# Fitting a Helical Minibinder to Dephospho-CoA Kinase

How do you cover an oily patch of protein when charged and polar side chains stand all around it? The binder must shield phenylalanines and leucines from water while leaving nearby arginines and glutamates solvated or paired. That is the problem posed by this largely helical site on dephospho-CoA kinase from Alphaproteobacteria.

Here is the target: MLIAVCGLAGAGKTTTLEILERLGEGARIYVGSFVTAEVARRGMAATPQNERLVREELRAFGGMAVLAQLAFPTINGIISAGRNALVDAIYCVEEYQFYLERCDRVVRIAVETAKPERERRLAVRALRPLDADALTKRDEFEMSNLGLAGVMAAAEHRIINDGSLDDLERALLRIIDSLRA

And here is our starting minibinder, 69 residues long: GKTLRQIIIEEIIKELEDILLFFADKFAKILMKGVGNETEEDNELYEILYFLIEKIYQIIEFLKSILRQ

Here is the predicted structure of the unmutated complex.
Amino acid sequence: MLIAVCGLAGAGKTTTLEILERLGEGARIYVGSFVTAEVARRGMAATPQNERLVREELRAFGGMAVLAQLAFPTINGIISAGRNALVDAIYCVEEYQFYLERCDRVVRIAVETAKPERERRLAVRALRPLDADALTKRDEFEMSNLGLAGVMAAAEHRIINDGSLDDLERALLRIIDSLRA
Amino acid sequence: GKTLRQIIIEEIIKELEDILLFFADKFAKILMKGVGNETEEDNELYEILYFLIEKIYQIIEFLKSILRQ
Repeated sequence: MLIAVCGLAGAGKTTTLEILERLGEGARIYVGSFVTAEVARRGMAATPQNERLVREELRAFGGMAVLAQLAFPTINGIISAGRNALVDAIYCVEEYQFYLERCDRVVRIAVETAKPERERRLAVRALRPLDADALTKRDEFEMSNLGLAGVMAAAEHRIINDGSLDDLERALLRIIDSLRA
Repeated sequence: GKTLRQIIIEEIIKELEDILLFFADKFAKILMKGVGNETEEDNELYEILYFLIEKIYQIIEFLKSILRQ
């Protein structure tokens, strides 16, 4: 099946899928890699601002599901090999609908973390740090302009990731058990 | 139900979506080679595929707009 995370920056989407991969639940695909590859190909600095610009430009040229389309051959390869595809991430309804049309089962895990904690995590990360003002603008764009709020609200599963890694793993084990039932 | 016109347009959209995915796969493979690993042929194909994906997407959106009328 396709298991996708959805959530705001700093919510723990990557960590969620790293745990699932370590538990043997599938292979990860980072859909944002197509954005970072295009930024690098253009010779642009790897900043959140340039990533946002390129992401918006890719969506203008190929539609709101273009990143999902770029990732899909890899996703389909994982699923055809009998593994779950662990997709980081779904940001809009068009990406979710694209996957639904082409995969037998698509499950969304909404990962939520309070904004002060997300700010703290993003300010100290080694790669592509975000300041609080940039985070506010990104949250507004994703929730409102991309419709991420609706994608998260309709997610089949939800995790509040405000605690420890052990708390997150326990929540994921409960979700995994429900998917097997 | 659907009219014959609707059925034909929907079939055309599906075929175009499959062609778009074929080009998207080739485009994605070039992107994932990484800076410094792309050949001159890769760069030429990138430009061709970018143009084709954009035009096919525009045609698909036009056909979808016809179905909404």

Every structure is computer-generated, and every effect on binding is predicted from those structures, with nothing measured. We compare each variant with the baseline, the best design so far.

## Along the first helix

We begin with E17G and D18N. Following these mutations, the target is predicted to be bound far worse than by the baseline. Binder Glu17 originally sits near the like-charged target Glu101, while binder Asp18 forms a salt bridge with target Arg102. The variant cannot be placed reliably, but losing that bridge and putting flexible glycine into a helix may outweigh any relief from repulsion.

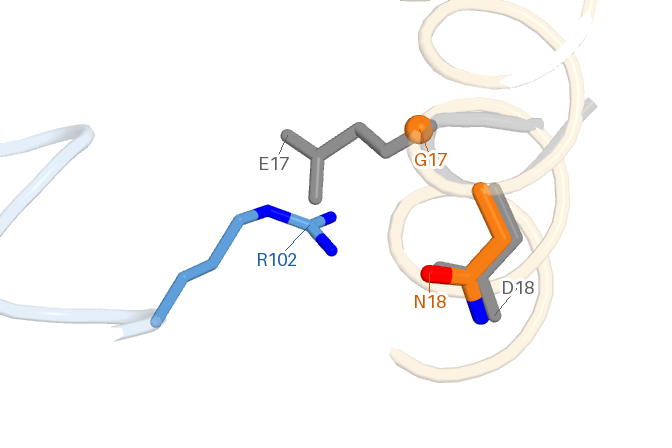
E17G and D18N overlaid on the earlier pose near target Arg102, with old side chains gray, new ones orange and target residues blue. The close-ups each come from a single predicted structure, whose polar contacts are dashed; the discussion ignores those that don't recur across predictions.

Our model suggests that M32F with V35A severely hinders recognition of the target. In the baseline, binder Met32 rests against target Ser33 and Phe34, and Val35, in the binder's loop, meets target Ala40. No dependable pose emerges. Perhaps a rigid ring cannot follow methionine's path, or alanine falls short of its neighbor.

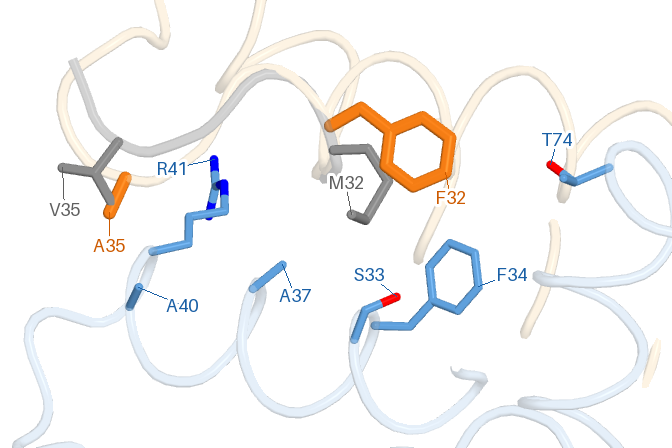
M32F and V35A overlaid on the earlier pose, near target Ser33, Phe34 and Ala40.

After D18P and E54D, the binder is expected to hold on far more loosely. These mutations replace the partner of target Arg102 and shorten a second-helix side chain lying against target Phe61. The new arrangement is uncertain, though proline cannot form the salt bridge and may distort the first helix.

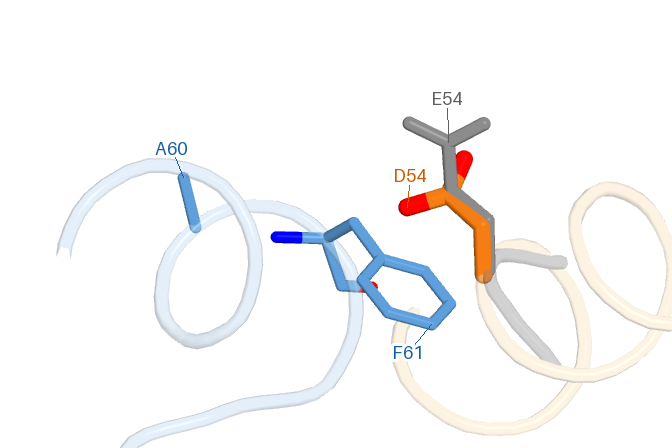
E54D overlaid on the earlier pose beside target Ala60 and Phe61.

The binder bearing A28L and V35Y is predicted to stick far worse than the baseline. Its small Ala28 originally nestles against target Phe34 and Leu70, and its Val35 against target Ala40. Both replacements add bulk, so crowding is plausible, but we have no trustworthy pose to check.

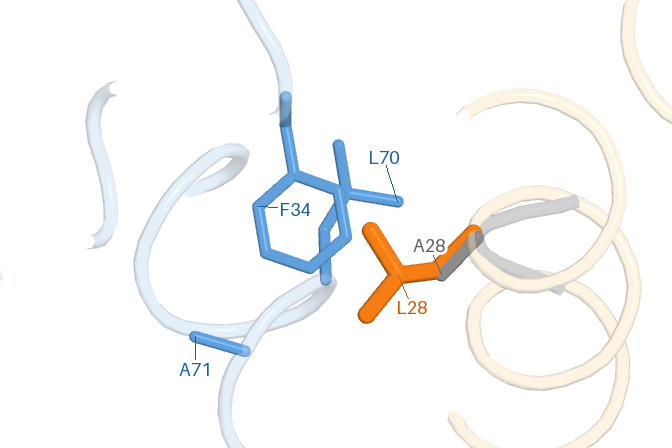
A28L overlaid on the earlier pose among target Phe34, Leu70 and Ala71.

The variant with E11K and A24L is computed to enhance affinity. Binder position 11 makes no lasting contact either way. At binder position 24, alanine reaches only target Gln69, whereas leucine also reaches Val66 and Leu70. Covering those hydrophobic side chains probably helps, although the mutations are not tested separately. Both enter the baseline.

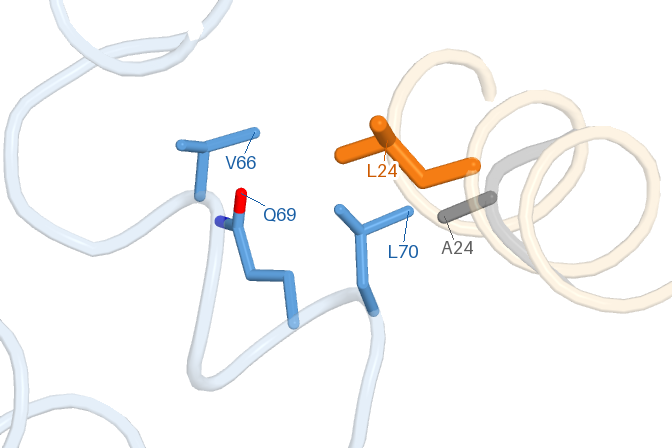
A24L beside target Val66, Gln69 and Leu70.

## Around target Phe61 and Arg41

Following D25H and Y50H, we expect the target to be bound worse than by the baseline. The binder's position 25 still touches target Pro73, and its position 50 still touches target Phe61, while its Leu31 gains contact with target Phe34. These contacts do not explain the decline.

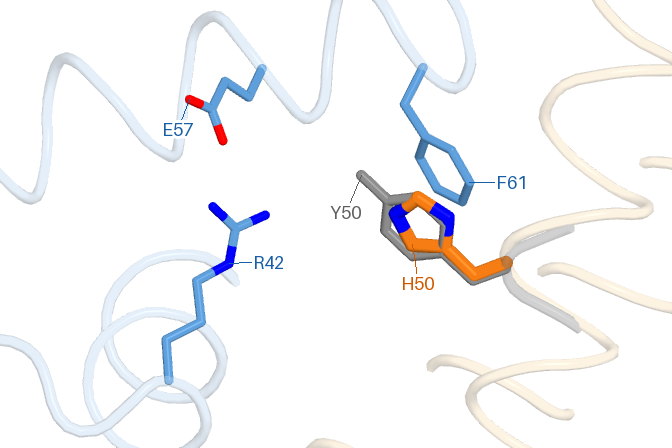
Y50H with target Arg42, Glu57 and Phe61.

Our model suggests that E38Q with E54P enhances recognition. In the binder's loop, Glu38 packs against target Arg41 and forms a salt bridge with it; glutamine offers a neutral hydrogen bond instead. Binder Pro54 keeps the contact with target Phe61. Elsewhere, binder Leu31 gains target Ala37, and binder Tyr46 loses its packing against target Glu38. Why this helps is unclear, especially as proline usually strains a helix. We carry both mutations forward.

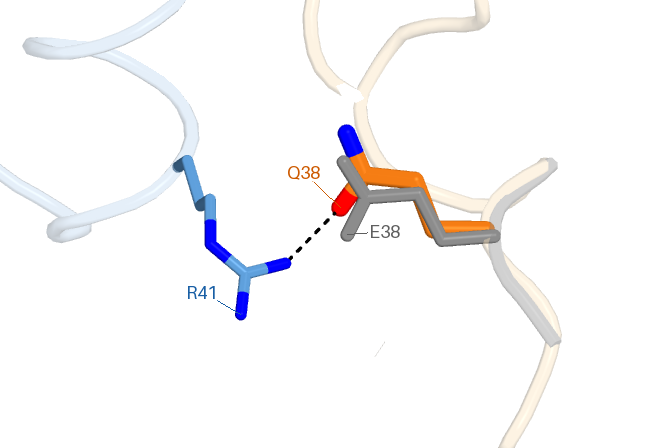
The binder's E38Q beside target Arg41.

After Q6E and L20K, the binder is predicted to hold on more tightly than the baseline does. Neither original residue steadily touches the target, nor does the new Glu6. Binder Lys20, however, lies against target Gly62 and hydrogen-bonds to its backbone and to target Gln69. A long side chain tipped with a hydrogen-bond donor seems well suited to this polar edge. Both mutations join the baseline.

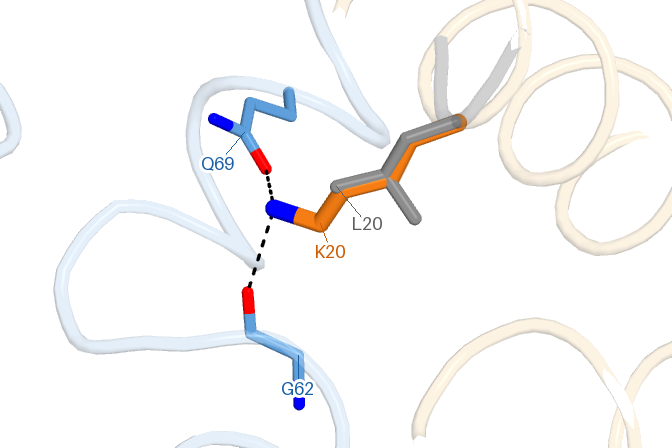
L20K with target Gly62 and Gln69.

## From the outer surface to the central patch

The binder bearing E15Q and E40D is expected to stick about as well as the baseline. Neither position has a persistent target contact before or after, which probably explains the indifference. We leave the baseline as it is.

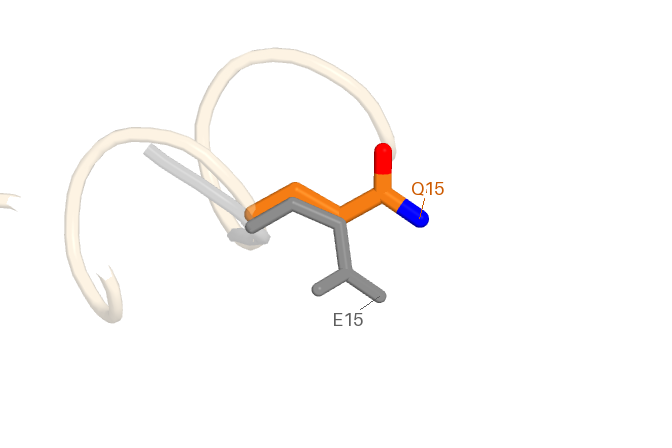
E15Q, with no target residue close enough to draw.

The variant with L21A and F27D is computed to lower affinity sharply. In the baseline, binder Leu21 covers target Gln69 and Phe98, and binder Phe27 meets target Phe61. Now the binder sits differently: its Ala21 touches Phe61, and its Asp27 pairs with target Arg41 close to the like-charged target Glu38. The new salt bridge apparently cannot repay the lost hydrophobic packing.

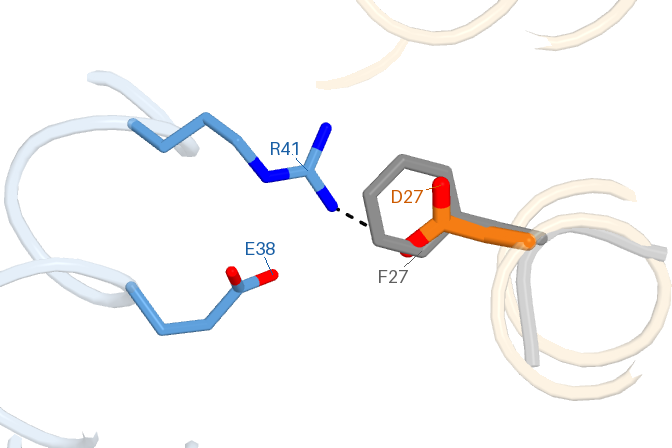
F27D near target Glu38 and Arg41, with the old binder overlaid on the new pose.

Following K20L and L24A, the target is predicted to be bound far worse. Both mutations restore starting residues. Binder Leu20 loses lysine's hydrogen bonds and merely grazes target Gln69, while binder Ala24 no longer reaches target Val66. Binder Phe27 also shifts from target Phe61 to Leu70. This supports the value of Lys20 and Leu24 together, without telling us each one's share.

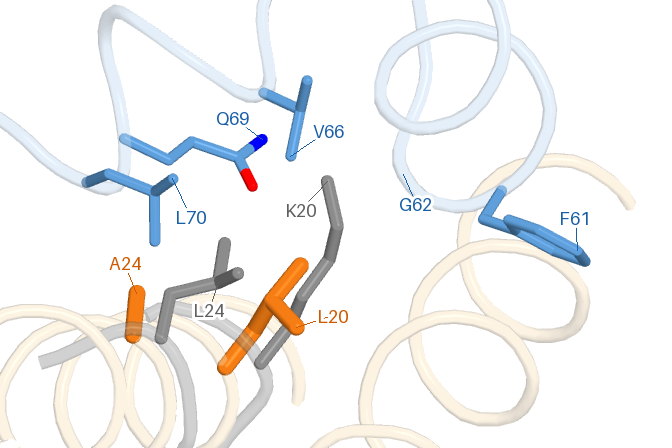
K20L and L24A among target Gly62, Val66, Gln69 and Leu70.

Our model suggests that A28I with Y46F greatly hinders recognition. Binder Ile28 touches target Phe34 and Leu70 just as alanine does, so its bulk finds no new partner. Binder Phe46 still leans on target Arg41 but lacks the hydroxyl that bonds to target Glu38. Binder Gln38 and Asn43 also lose their hydrogen bonds to Arg41, which suggests that these polar contacts depend on one another.

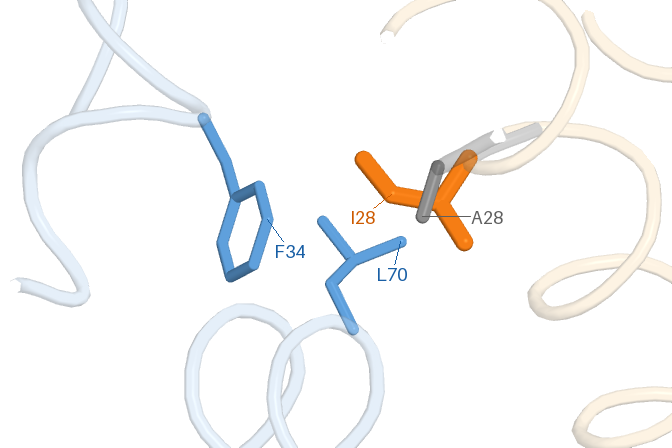
A28I beside target Phe34 and Leu70.

After L21I and I53D, the binder's predicted grip is far looser, and no convincing pose is found. Isoleucine moves the branch point of the side chain that meets target Gln69 and Phe98. Aspartate puts a charge where binder Ile53 rests against target Phe61, and burying it there would probably be costly. Either change could be responsible.

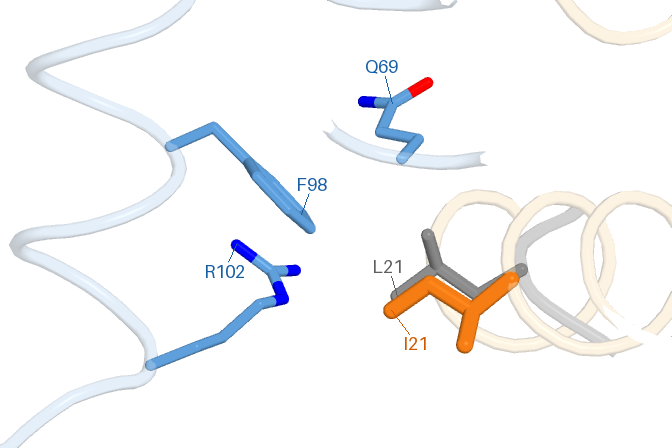
L21I overlaid on the earlier pose near target Gln69, Phe98 and Arg102.

The binder bearing F27W and E47M is modelled as sticking about as well as the baseline. Its position 27 trades target Phe61 for Leu58 and Leu70. Binder Met47 gives up glutamate's salt bridge to target Arg41 and finds no steady partner, while binder Met32 gains target Ala37. Gains and losses may cancel, and neither mutation is kept.

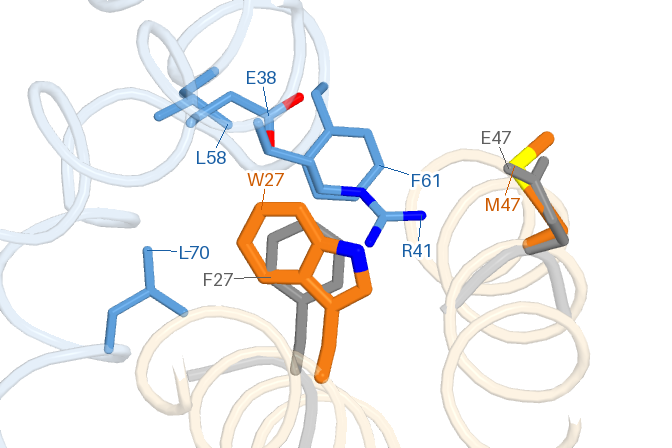
F27W and E47M with target Arg41, Leu58, Phe61 and Leu70.

## Around target Gln69 and Glu38

The variant with L21D and Y46F is predicted to lower affinity greatly. Binder Asp21 exchanges leucine's packing against target Gln69 and Phe98 for a hydrogen bond to Gln69 and a salt bridge to target Arg102. Binder Phe46 again loses the bond to target Glu38, and binder Gln38 and Asn43 release target Arg41. Although binder Tyr50 gains a hydrogen bond to target Arg42, the new polar contacts seem poor compensation.

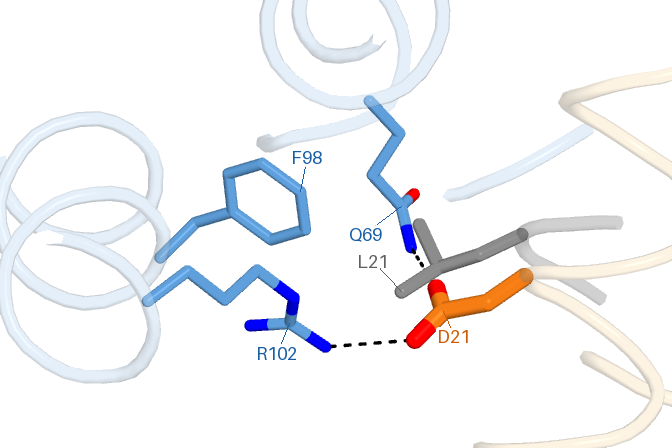
L21D with target Gln69, Phe98 and Arg102.

Following L24F and D25E, we expect the target to be bound worse. Binder Phe24 keeps leucine's partners and adds target Phe61 and Gly62, while binder Glu25 stays against target Pro73. However, binder Lys20 loses its packing against Gly62. The ring may be intruding on the lysine, a reminder that touching more residues need not mean fitting better.

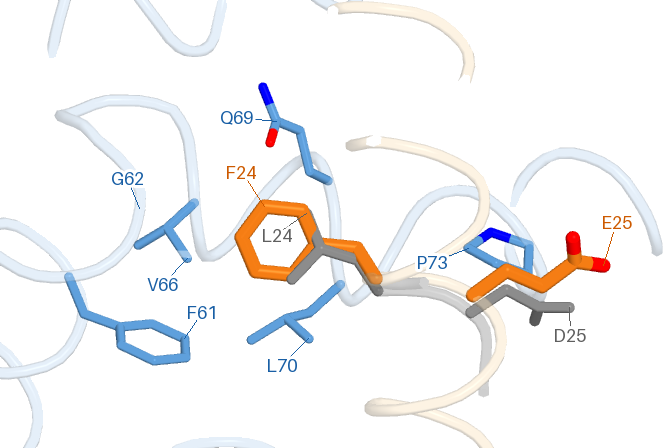
L24F and D25E among target Phe61, Gly62, Val66, Gln69, Leu70 and Pro73.

Our model suggests that K20H with P54I strongly hinders recognition. Binder His20 only brushes target Gly62 and Gln69, without lysine's hydrogen bonds, and binder Leu24 loses target Val66. Binder Ile54 touches target Phe61 as proline does. Histidine's shorter reach is the likelier explanation, though the isoleucine may contribute.

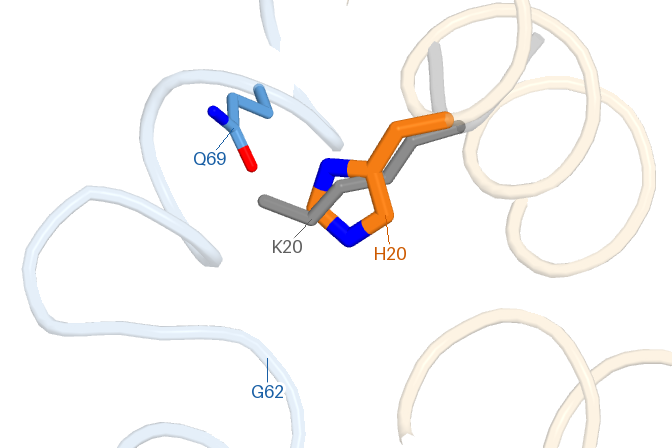
K20H beside target Gly62 and Gln69.

After L31W and Y46F, the binder is predicted to hold on far more loosely. Its Leu31 lies against target Ala37, Glu38 and Arg41. Tryptophan leaves Arg41, spreads onto target Phe34, Leu58 and Leu70, and hydrogen-bonds to target Glu38. Meanwhile, binder position 46 loses its own bond to that glutamate, and binder Gln38 loses its bond to Arg41. Every variant containing Y46F fares badly, which implicates the hydroxyl, but each carries another mutation too.

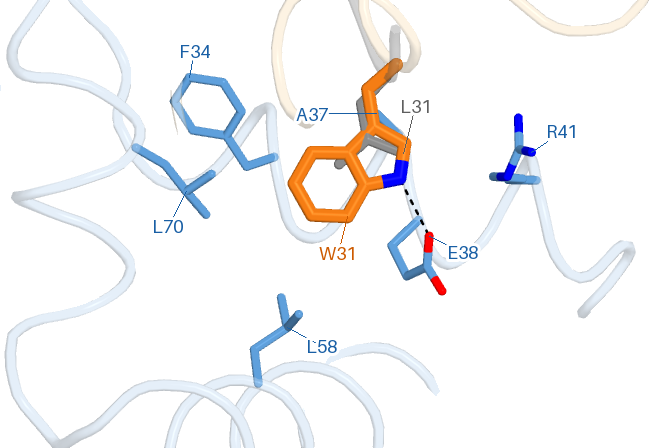
L31W among target Phe34, Ala37, Glu38, Arg41, Leu58 and Leu70.

## The interface as a whole

The best design carries Q6E, E11K, L20K, A24L, E38Q and E54P. It is predicted to bind far better than the starting design, through a confidently modelled interface.

Here is its sequence: GKTLREIIIEKIIKELEDIKLFFLDKFAKILMKGVGNQTEEDNELYEILYFLIPKIYQIIEFLKSILRQ

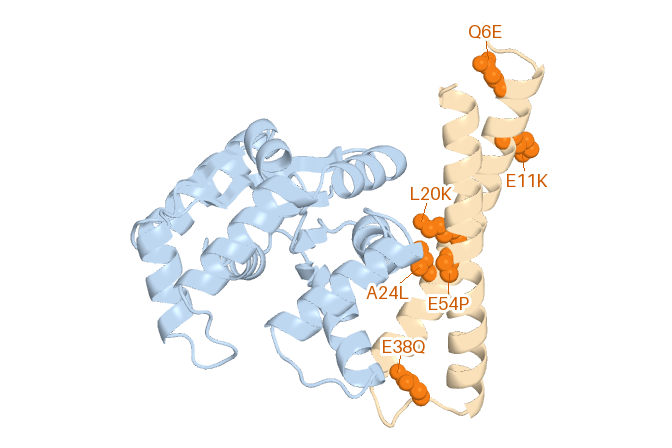
The final complex, with the target pale blue, the binder pale orange and side chains that differ from the start as orange spheres.

So what does this target want? Since the mutations come in pairs, each preference is an inference. The predictions favor a closely sized hydrophobic face on the binder's first helix: Leu21 against target Phe98, Leu24 against target Val66 and Leu70, small Ala28 against target Phe34, and Leu31 and Met32 alongside. Binder position 27 appears to accept either phenylalanine or tryptophan, while Tyr50 and Ile53 on the second helix help cover target Phe61.

At the edges, the predictions favor a long donor, binder Lys20, reaching target Gly62 and Gln69. They also favor the hydroxyl of binder Tyr46 facing target Glu38, with binder Gln38 and Asn43 bonding to target Arg41. They argue against acids at binder positions 21, 27 and 53, against extra bulk at 28, and against adding contacts at the expense of those hydrogen bonds.